Side-chain swaps in a minibinder against a bacterial methyltransferase domain-containing protein

The target is a bacterial methyltransferase domain-containing protein, possibly one domain of it: MPNNQQFKLKTKFIGTRDVHEYRQTIGTWVSELDTVLEIGCEWGTTTVQIAPACSRVVGTDVSANCIDRARREHPECEFAVLDAFDVRAAADLASELDIERFSKIYIDMSGLSGYRSLLDTISLLTMYATVLRPEAIVIKSASLKHFANLCQPWRGHDGVSIKSRRQPAGD

The starting minibinder: MERIDLEEFFESPEFKRFVVRNAELLRRNDPRYASLDPKLALEKVNEEDKAFVRQIVESLRDDD

In silico complex, binder last:
């Protein structure tokens, strides 16, 4: 595959199906030296949980009302209004806050569903990985996780049930 | 459960439109792509998007 090696992103991608799995990744993927950007923070509940695990976290959401509430409820944390699809604005935010780079990015965007939302999610991941170059991105997306699992190599037997029986080698 | 063949997915109209949109977005936002001939940029982004989708899928699927 001539082009795959030349275009491989160094960012590690971690997919999660729900907010419980998403928050569980903090213990594994966030460390004391990380500067973390959270996209889709709503009222900051996850942002507050990230904060003690890292050097710095910034929670963002496109809704100014969510950010206003997050700031009131969690005055000790940093929040900013950000449109996730404005990747240049995210880079500008780092510069405005005197952050050299975000080493980890957490993405929890409600409403990413359906096939077209799936491709928008993939576009978001590739743009953030390309422009901001974090070490890892953790994303909450049941549909992307499901898509990825549907792409697994075929492991079933010809003409035989896959999940309710043994999965013999075959077609 | 219905499998997805990524090579067939890459031939889908949906993926091809996705490539066009990404190429336009990159030409607007990334100097590395702004200077390329549009046809060349489209070909480059097509191969990059395939590679990125494969990488994302491999990273996200459950281990067996």

Every structure and binding effect described here is predicted by computation, not measured.

1. Problem: Binder Ile4 lies against target Phe147, Leu150 and Cys151, and binder Ile56 against target Phe13, Leu125 and Leu144. What happens with Ile4 to Met and Ile56 to Phe? Solution: The mutant is strongly disfavored by the calculation, which finds no reliable binding arrangement. The larger ring may overcrowd its site, though either swap could be responsible.

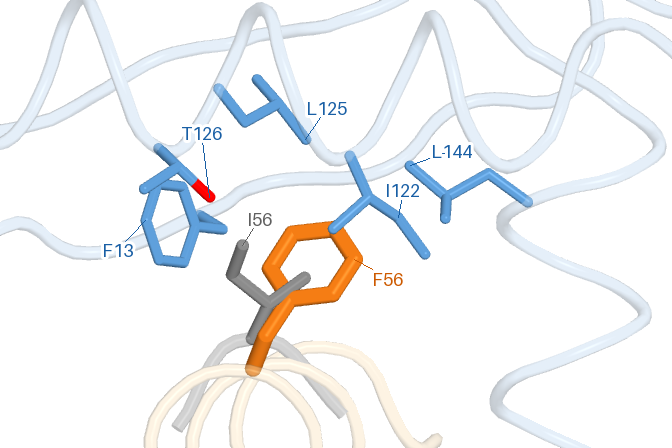
Ile56 to Phe, with the old side chain gray, the new orange, and target residues including Phe13, Leu125 and Leu144 blue. The close-ups each come from a single predicted structure, whose polar contacts are dashed; the description keeps to bonds found in a majority of the models.

2. Problem: Binder Ser59 touches target Phe13. What does the added methyl of Ser59 to Thr do? Solution: It is predicted to be harmful. Threonine still touches that ring, and the contacts offer no clear explanation.

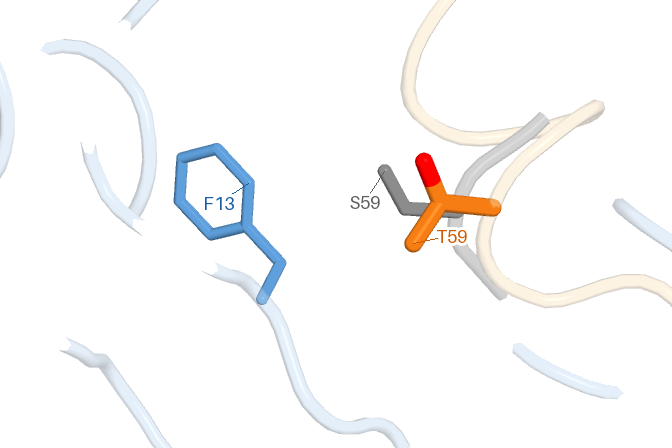
Ser59 to Thr beside target Phe13.

3. Problem: Binder Phe9, in the first helix, meets target Tyr115, Leu119 and Phe147. How does Phe9 to Asn fare? Solution: The swap is predicted to destabilize the complex. Asparagine holds no lasting contact, probably being too short and polar to cover this hydrophobic patch.

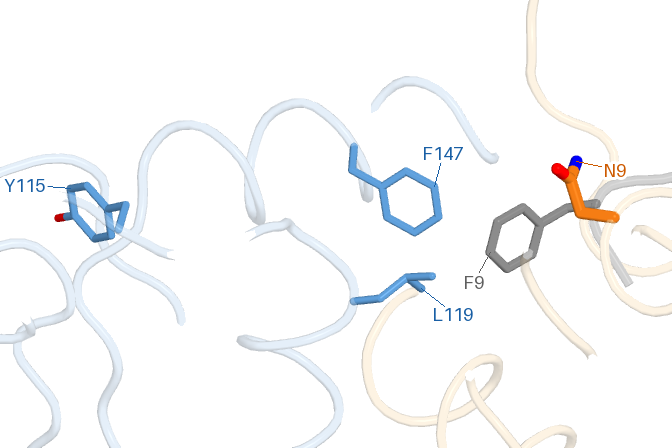
Phe9 to Asn near target Tyr115, Leu119 and Phe147.

4. Problem: In the binder's fourth helix, Asn46 has no regular target partner and Ser59 touches target Phe13. What about Asn46 to Leu with Ser59 to Gln? Solution: This is a better predicted binder and becomes the best design so far. Leu46 stays uninvolved, while Gln59 hydrogen-bonds to the backbone of target Phe13. Glutamine's reach may help, as may leucine's preference for helices.

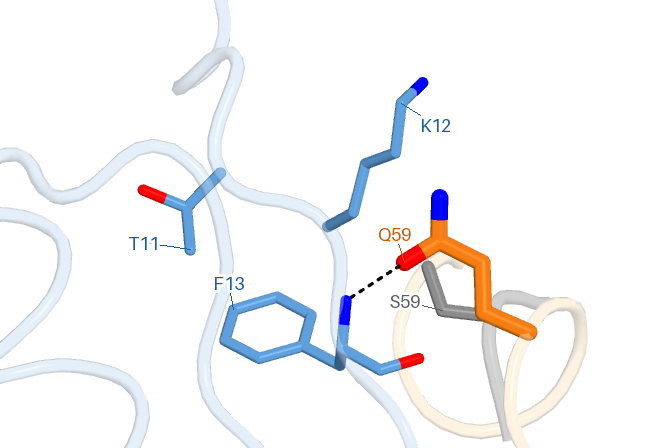
Ser59 to Gln beside target Thr11, Lys12 and Phe13.

5. Problem: Binder Gln55 hydrogen-bonds to the target's Thr11 backbone and leans on its Phe13. How does Gln55 to Tyr compare? Solution: It is computed to be unfavorable. Both interactions persist, so the cause is unclear.

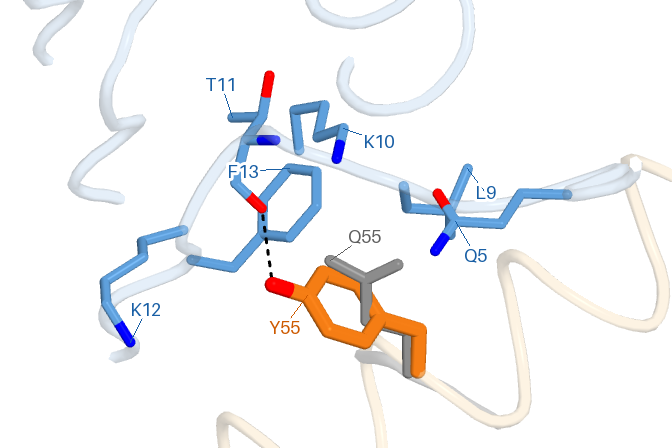
Gln55 to Tyr near target Leu9, Thr11 and Phe13.

6. Problem: Binder Leu6 touches target Cys151, and binder Ile56 sits among target Phe13, Leu125 and Leu144. What follows from Leu6 to Glu with Ile56 to Val? Solution: The pair is predicted to be harmless, but is not kept. Val56 trades target Leu144 for Ile122, while Glu6 and several binder neighbors engage target Trp154. Gains and losses may cancel.

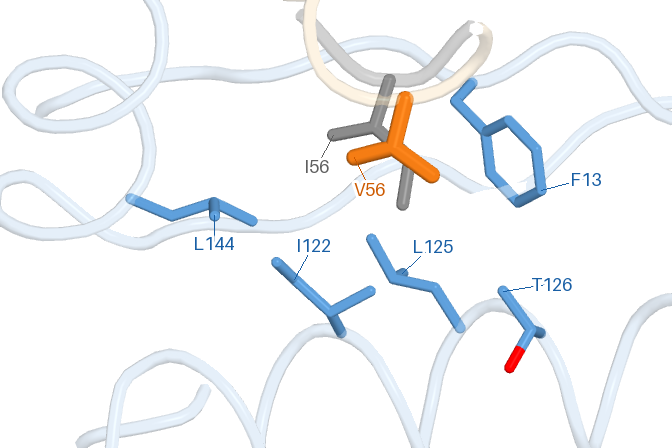
Ile56 to Val among target Phe13, Ile122, Leu125 and Leu144.

7. Problem: Binder Gln59 bonds to the target's Phe13 backbone, and binder Arg61, in the tail, rests on target Ala148 and Gln152. What do Gln59 to Phe and Arg61 to Leu bring? Solution: The result is a much poorer predicted binder, with no trustworthy placement. Phenylalanine cannot make glutamine's side-chain hydrogen bond, which may contribute, but neither swap is tested alone.

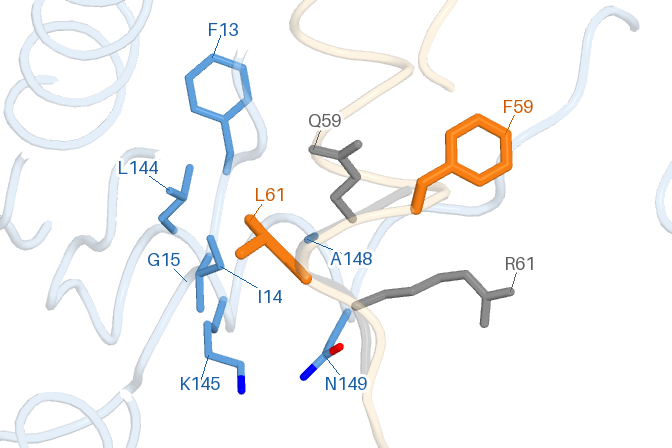
Gln59 to Phe and Arg61 to Leu near target Phe13, Leu144 and Ala148.

8. Problem: Binder Asp49 grazes target Thr126, while binder Phe52 covers target Leu9, Phe13, Thr126 and Ala129. How do Asp49 to Ser and Phe52 to Gln fare? Solution: The calculation favors this mutant, now the best design so far. Ser49 has no lasting partner, Gln52 retains target Leu9 and Thr126, and binder Gln55 regains target Leu9. This partly polar spot may prefer less bulk or less charge; the credit cannot be divided.

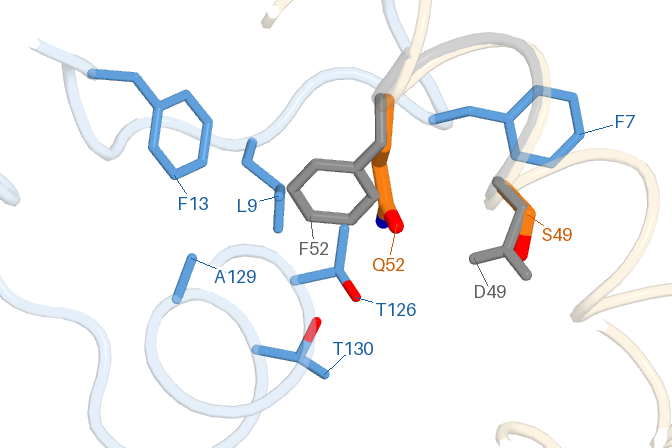
Asp49 to Ser and Phe52 to Gln near target Leu9, Phe13 and Thr126.

9. Problem: Binder Ile4 contacts target Phe147, Leu150 and Cys151, pairing its backbone with those of target Leu150 and Gln152. Binder Phe18 lies on target Leu119, Ile122 and Ser123. What of Ile4 to Leu with Phe18 to Leu? Solution: Together they are predicted to be harmful. The side chains keep their partners, but the backbone bond to target Gln152 disappears. That loss, or a looser fit without the ring, may be why.

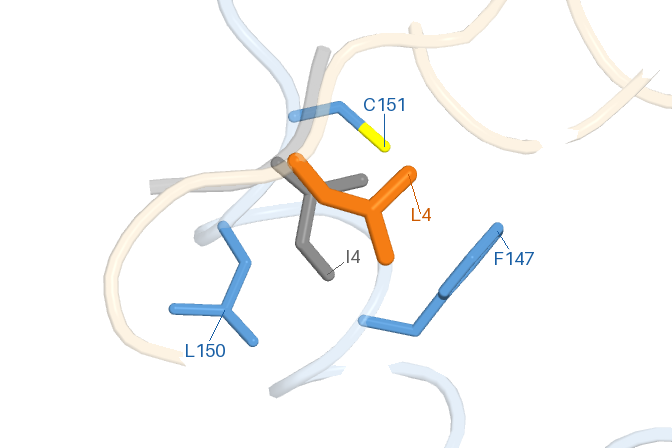
Ile4 to Leu against target Phe147, Leu150 and Cys151.

10. Problem: Binder Asn22, in the second helix, hydrogen-bonds to target Ser123 and Thr126 and touches target Met127. What does Asn22 to Tyr change? Solution: It is computed to be neutral and is set aside. Tyrosine contacts all three, bonding to Thr126 and the Met127 backbone, while binder Phe18 loses target Ile122. The exchange appears roughly even.

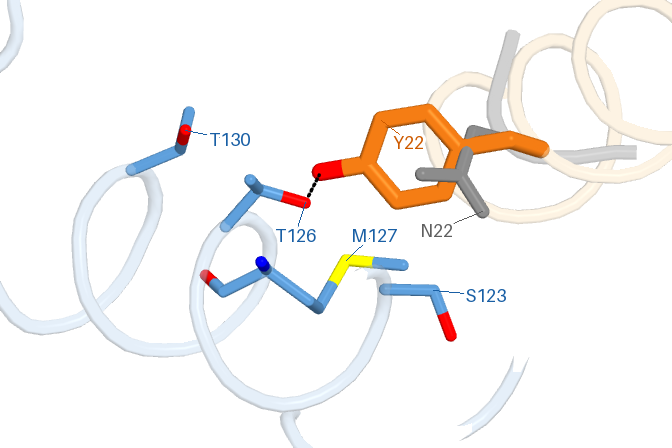
Asn22 to Tyr beside target Ser123, Thr126 and Met127.

11. Problem: Binder Arg32 bonds to the target's Thr130 backbone near the similarly charged target Arg133, and binder Val53 skims target Ile122 and Phe147. What comes of Arg32 to Gln with Val53 to Arg? Solution: The pair is predicted to destabilize the complex severely, and no dependable arrangement emerges. Any relief from charge repulsion may be outweighed by forcing a long, charged arginine among hydrophobic residues.

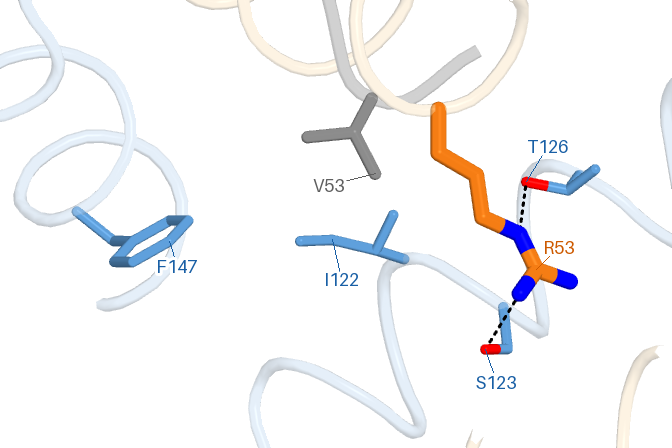
Val53 to Arg near target Ile122, Thr126 and Phe147.

12. Problem: Binder Val57 nestles against target Phe147, Ala148 and Cys151. How is Val57 to Glu received? Solution: This single swap is computed to be highly unfavorable, leaving the binder's position uncertain. The likely cost is burying a carboxylate against a nonpolar surface that cannot replace the water around it.

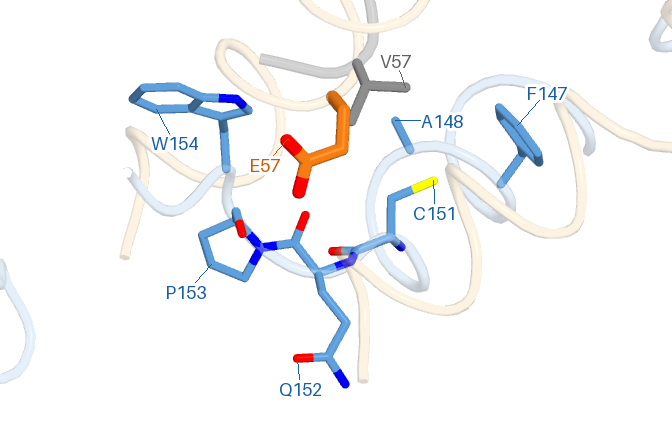
Val57 to Glu, overlaid on the earlier design's pose, near target Phe147, Ala148 and Cys151.

13. Problem: Binder Asn29 touches target Val87 and bonds to the target's Arg88 backbone. What is the effect of Asn29 to Tyr? Solution: The mutant is an equivalent predicted binder and is not retained. Tyrosine lies against Arg88, perhaps making up for the lost hydrogen bond.

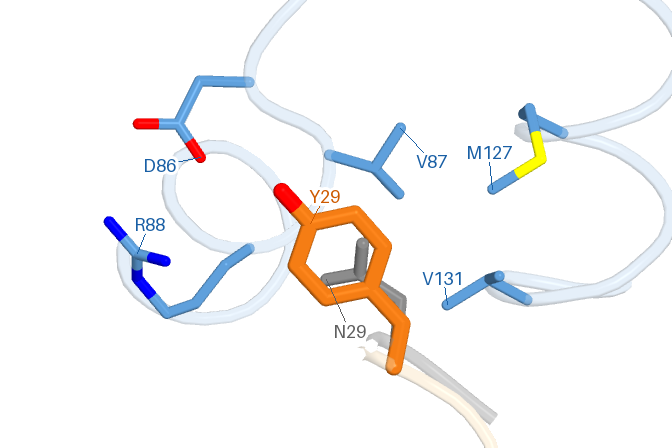
Asn29 to Tyr beside target Val87 and Arg88.

14. Problem: Binder Asp30, in a loop, brushes target Thr130 and Val131, while binder Ala51 meets target Phe7. How do Asp30 to Tyr and Ala51 to Leu turn out? Solution: The calculation disfavors them. Tyr30 settles on both its neighbors and bonds to the Thr130 backbone, and Leu51 keeps its partner, but binder Asn22 loses target Met127. The added bulk may disturb the nearby fit.

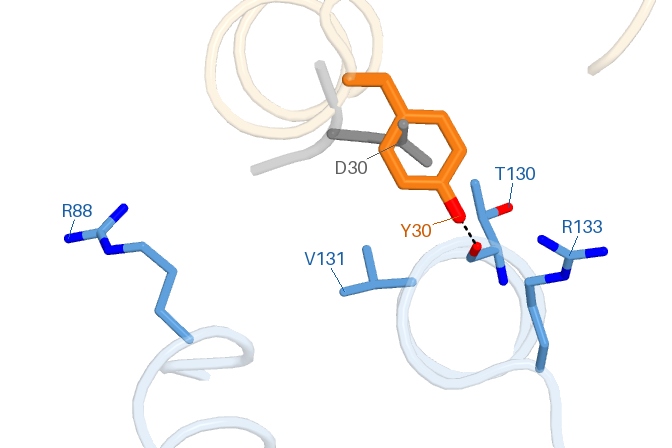
Asp30 to Tyr near target Thr130, Val131 and Arg133.

15. Problem: Binder Leu60 contacts target Phe13, Ile14, Gly15 and Leu144, with a backbone bond to target Lys145. Binder Ile56 adjoins target Phe13, Leu125 and Leu144. What about Ile56 to Val with Leu60 to Lys? Solution: They are predicted to be very harmful, giving no credible bound arrangement. Charge in a hydrophobic site is the likelier cause, since Val56 is tolerated in mutant 6, albeit alongside a different swap.

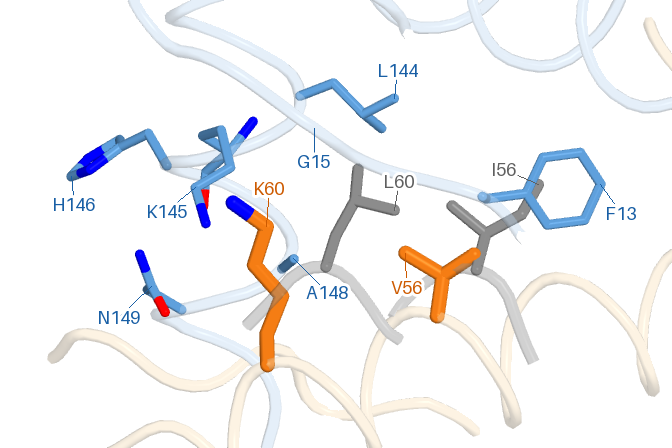
Ile56 to Val and Leu60 to Lys, overlaid on the earlier design's pose, near target Phe13, Leu144 and Lys145.

16. Problem: Binder Ile56 meets target Phe13, Leu125 and Leu144, and binder Val57 meets target Phe147, Ala148 and Cys151. What if they trade places, Ile56 to Val and Val57 to Ile? Solution: A poorer predicted binder results. Ile57 keeps its partners, but Val56 loses target Leu144, and nearby contacts shift. Shape seems to matter even when overall hydrophobicity is unchanged.

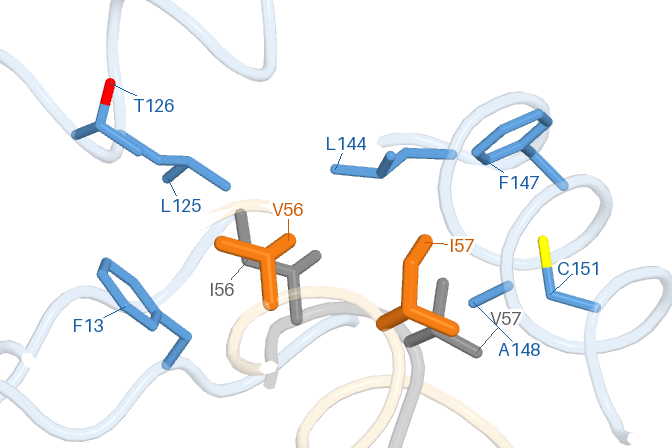
Ile56 to Val and Val57 to Ile near target Phe13, Leu144 and Phe147.

17. Problem: Binder Asn22 bonds to the hydroxyl-bearing target residues Ser123 and Thr126 and touches target Met127. What does lengthening it, Asn22 to Gln, do? Solution: The swap is predicted to stabilize the complex and joins the best design so far. Glutamine keeps both bonds and rests on Ser123 instead of Met127. Binder Val53 gains target Ile122, though binder Arg21 loses its salt bridge to target Asp120. The extra methylene may let the helices sit more comfortably.

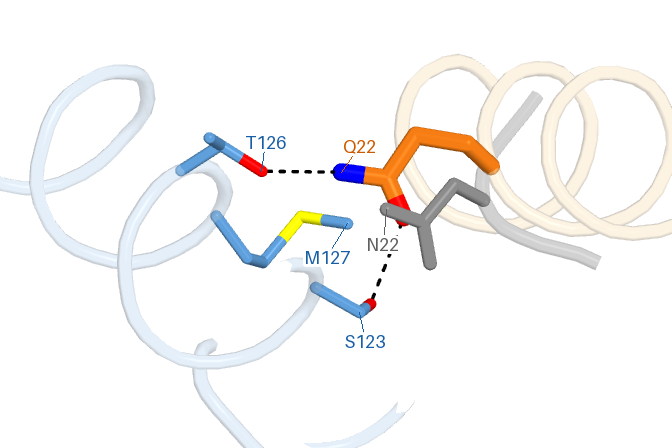
Asn22 to Gln beside target Ser123, Thr126 and Met127.

18. Problem: Binder Glu47 leans on target Phe7. What does shortening it, Glu47 to Asp, do? Solution: The calculation is indifferent, so glutamate stays. Aspartate keeps the charge and the contact, suggesting that length matters little here.

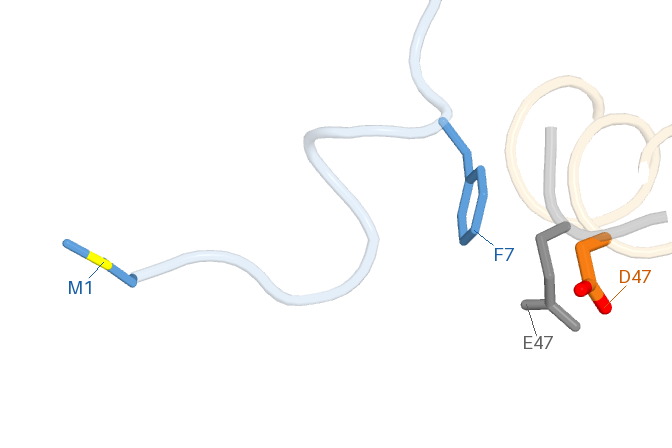
Glu47 to Asp near target Met1 and Phe7.

19. Problem: Binder Glu2, near the chain's start, only brushes target Leu150. How does Glu2 to Leu fare? Solution: It is predicted to be neither helpful nor harmful and is not adopted. Leucine's contact is just as faint, probably too little for hydrophobicity to pay off.

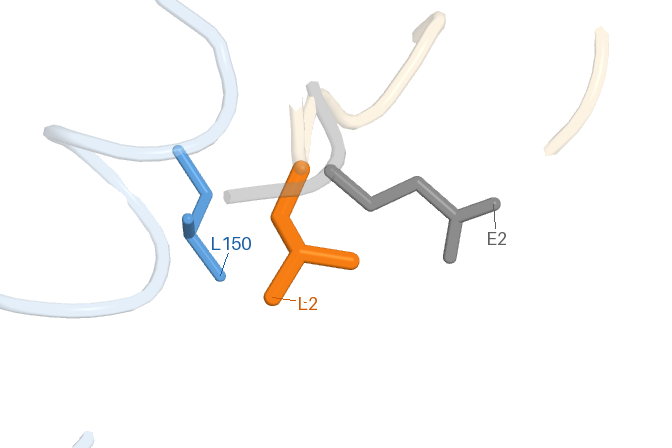
Glu2 to Leu near target Leu150.

The best design overall is mutant 17, a far better predicted binder than the start. It carries Asn22 to Gln, Asn46 to Leu, Asp49 to Ser, Phe52 to Gln and Ser59 to Gln: MERIDLEEFFESPEFKRFVVRQAELLRRNDPRYASLDPKLALEKVLEESKAQVRQIVEQLRDDD

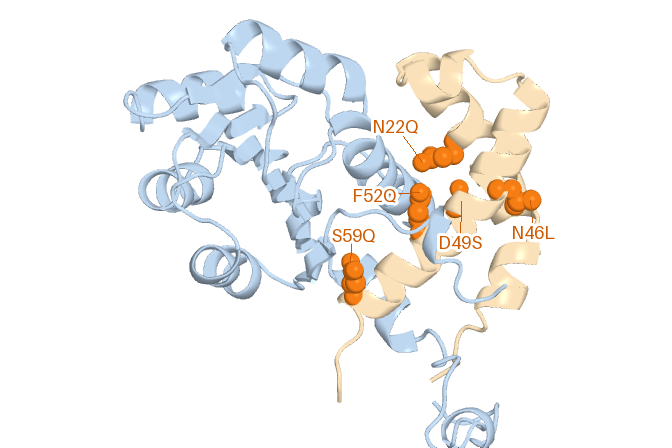
The final complex, with the target pale blue, the binder pale orange and the changed side chains as orange spheres.

What does this target want? The predictions favor a closely fitted hydrophobic core: binder Ile56 and Leu60 against target Phe13 and Leu144, and binder Ile4, Phe9 and Val57 around target Phe147, with binder Phe18 on target Leu119 and Ile122. Around that core they favor glutamines: binder Gln22 bonding to target Ser123 and Thr126, binder Gln55 and Gln59 bonding to the target backbone between Leu9 and Phe13, and binder Gln52 beside target Thr126. The support for Gln52 and Gln59 comes only from paired swaps.

The predictions disfavor a carboxylate at binder position 57 and a small polar residue at position 9. Paired swaps also caution against positive charge at 53 or 60 and aromatic bulk at 56 or 59. Here, matching a site's shape and polarity appears to count for more than enlarging a side chain.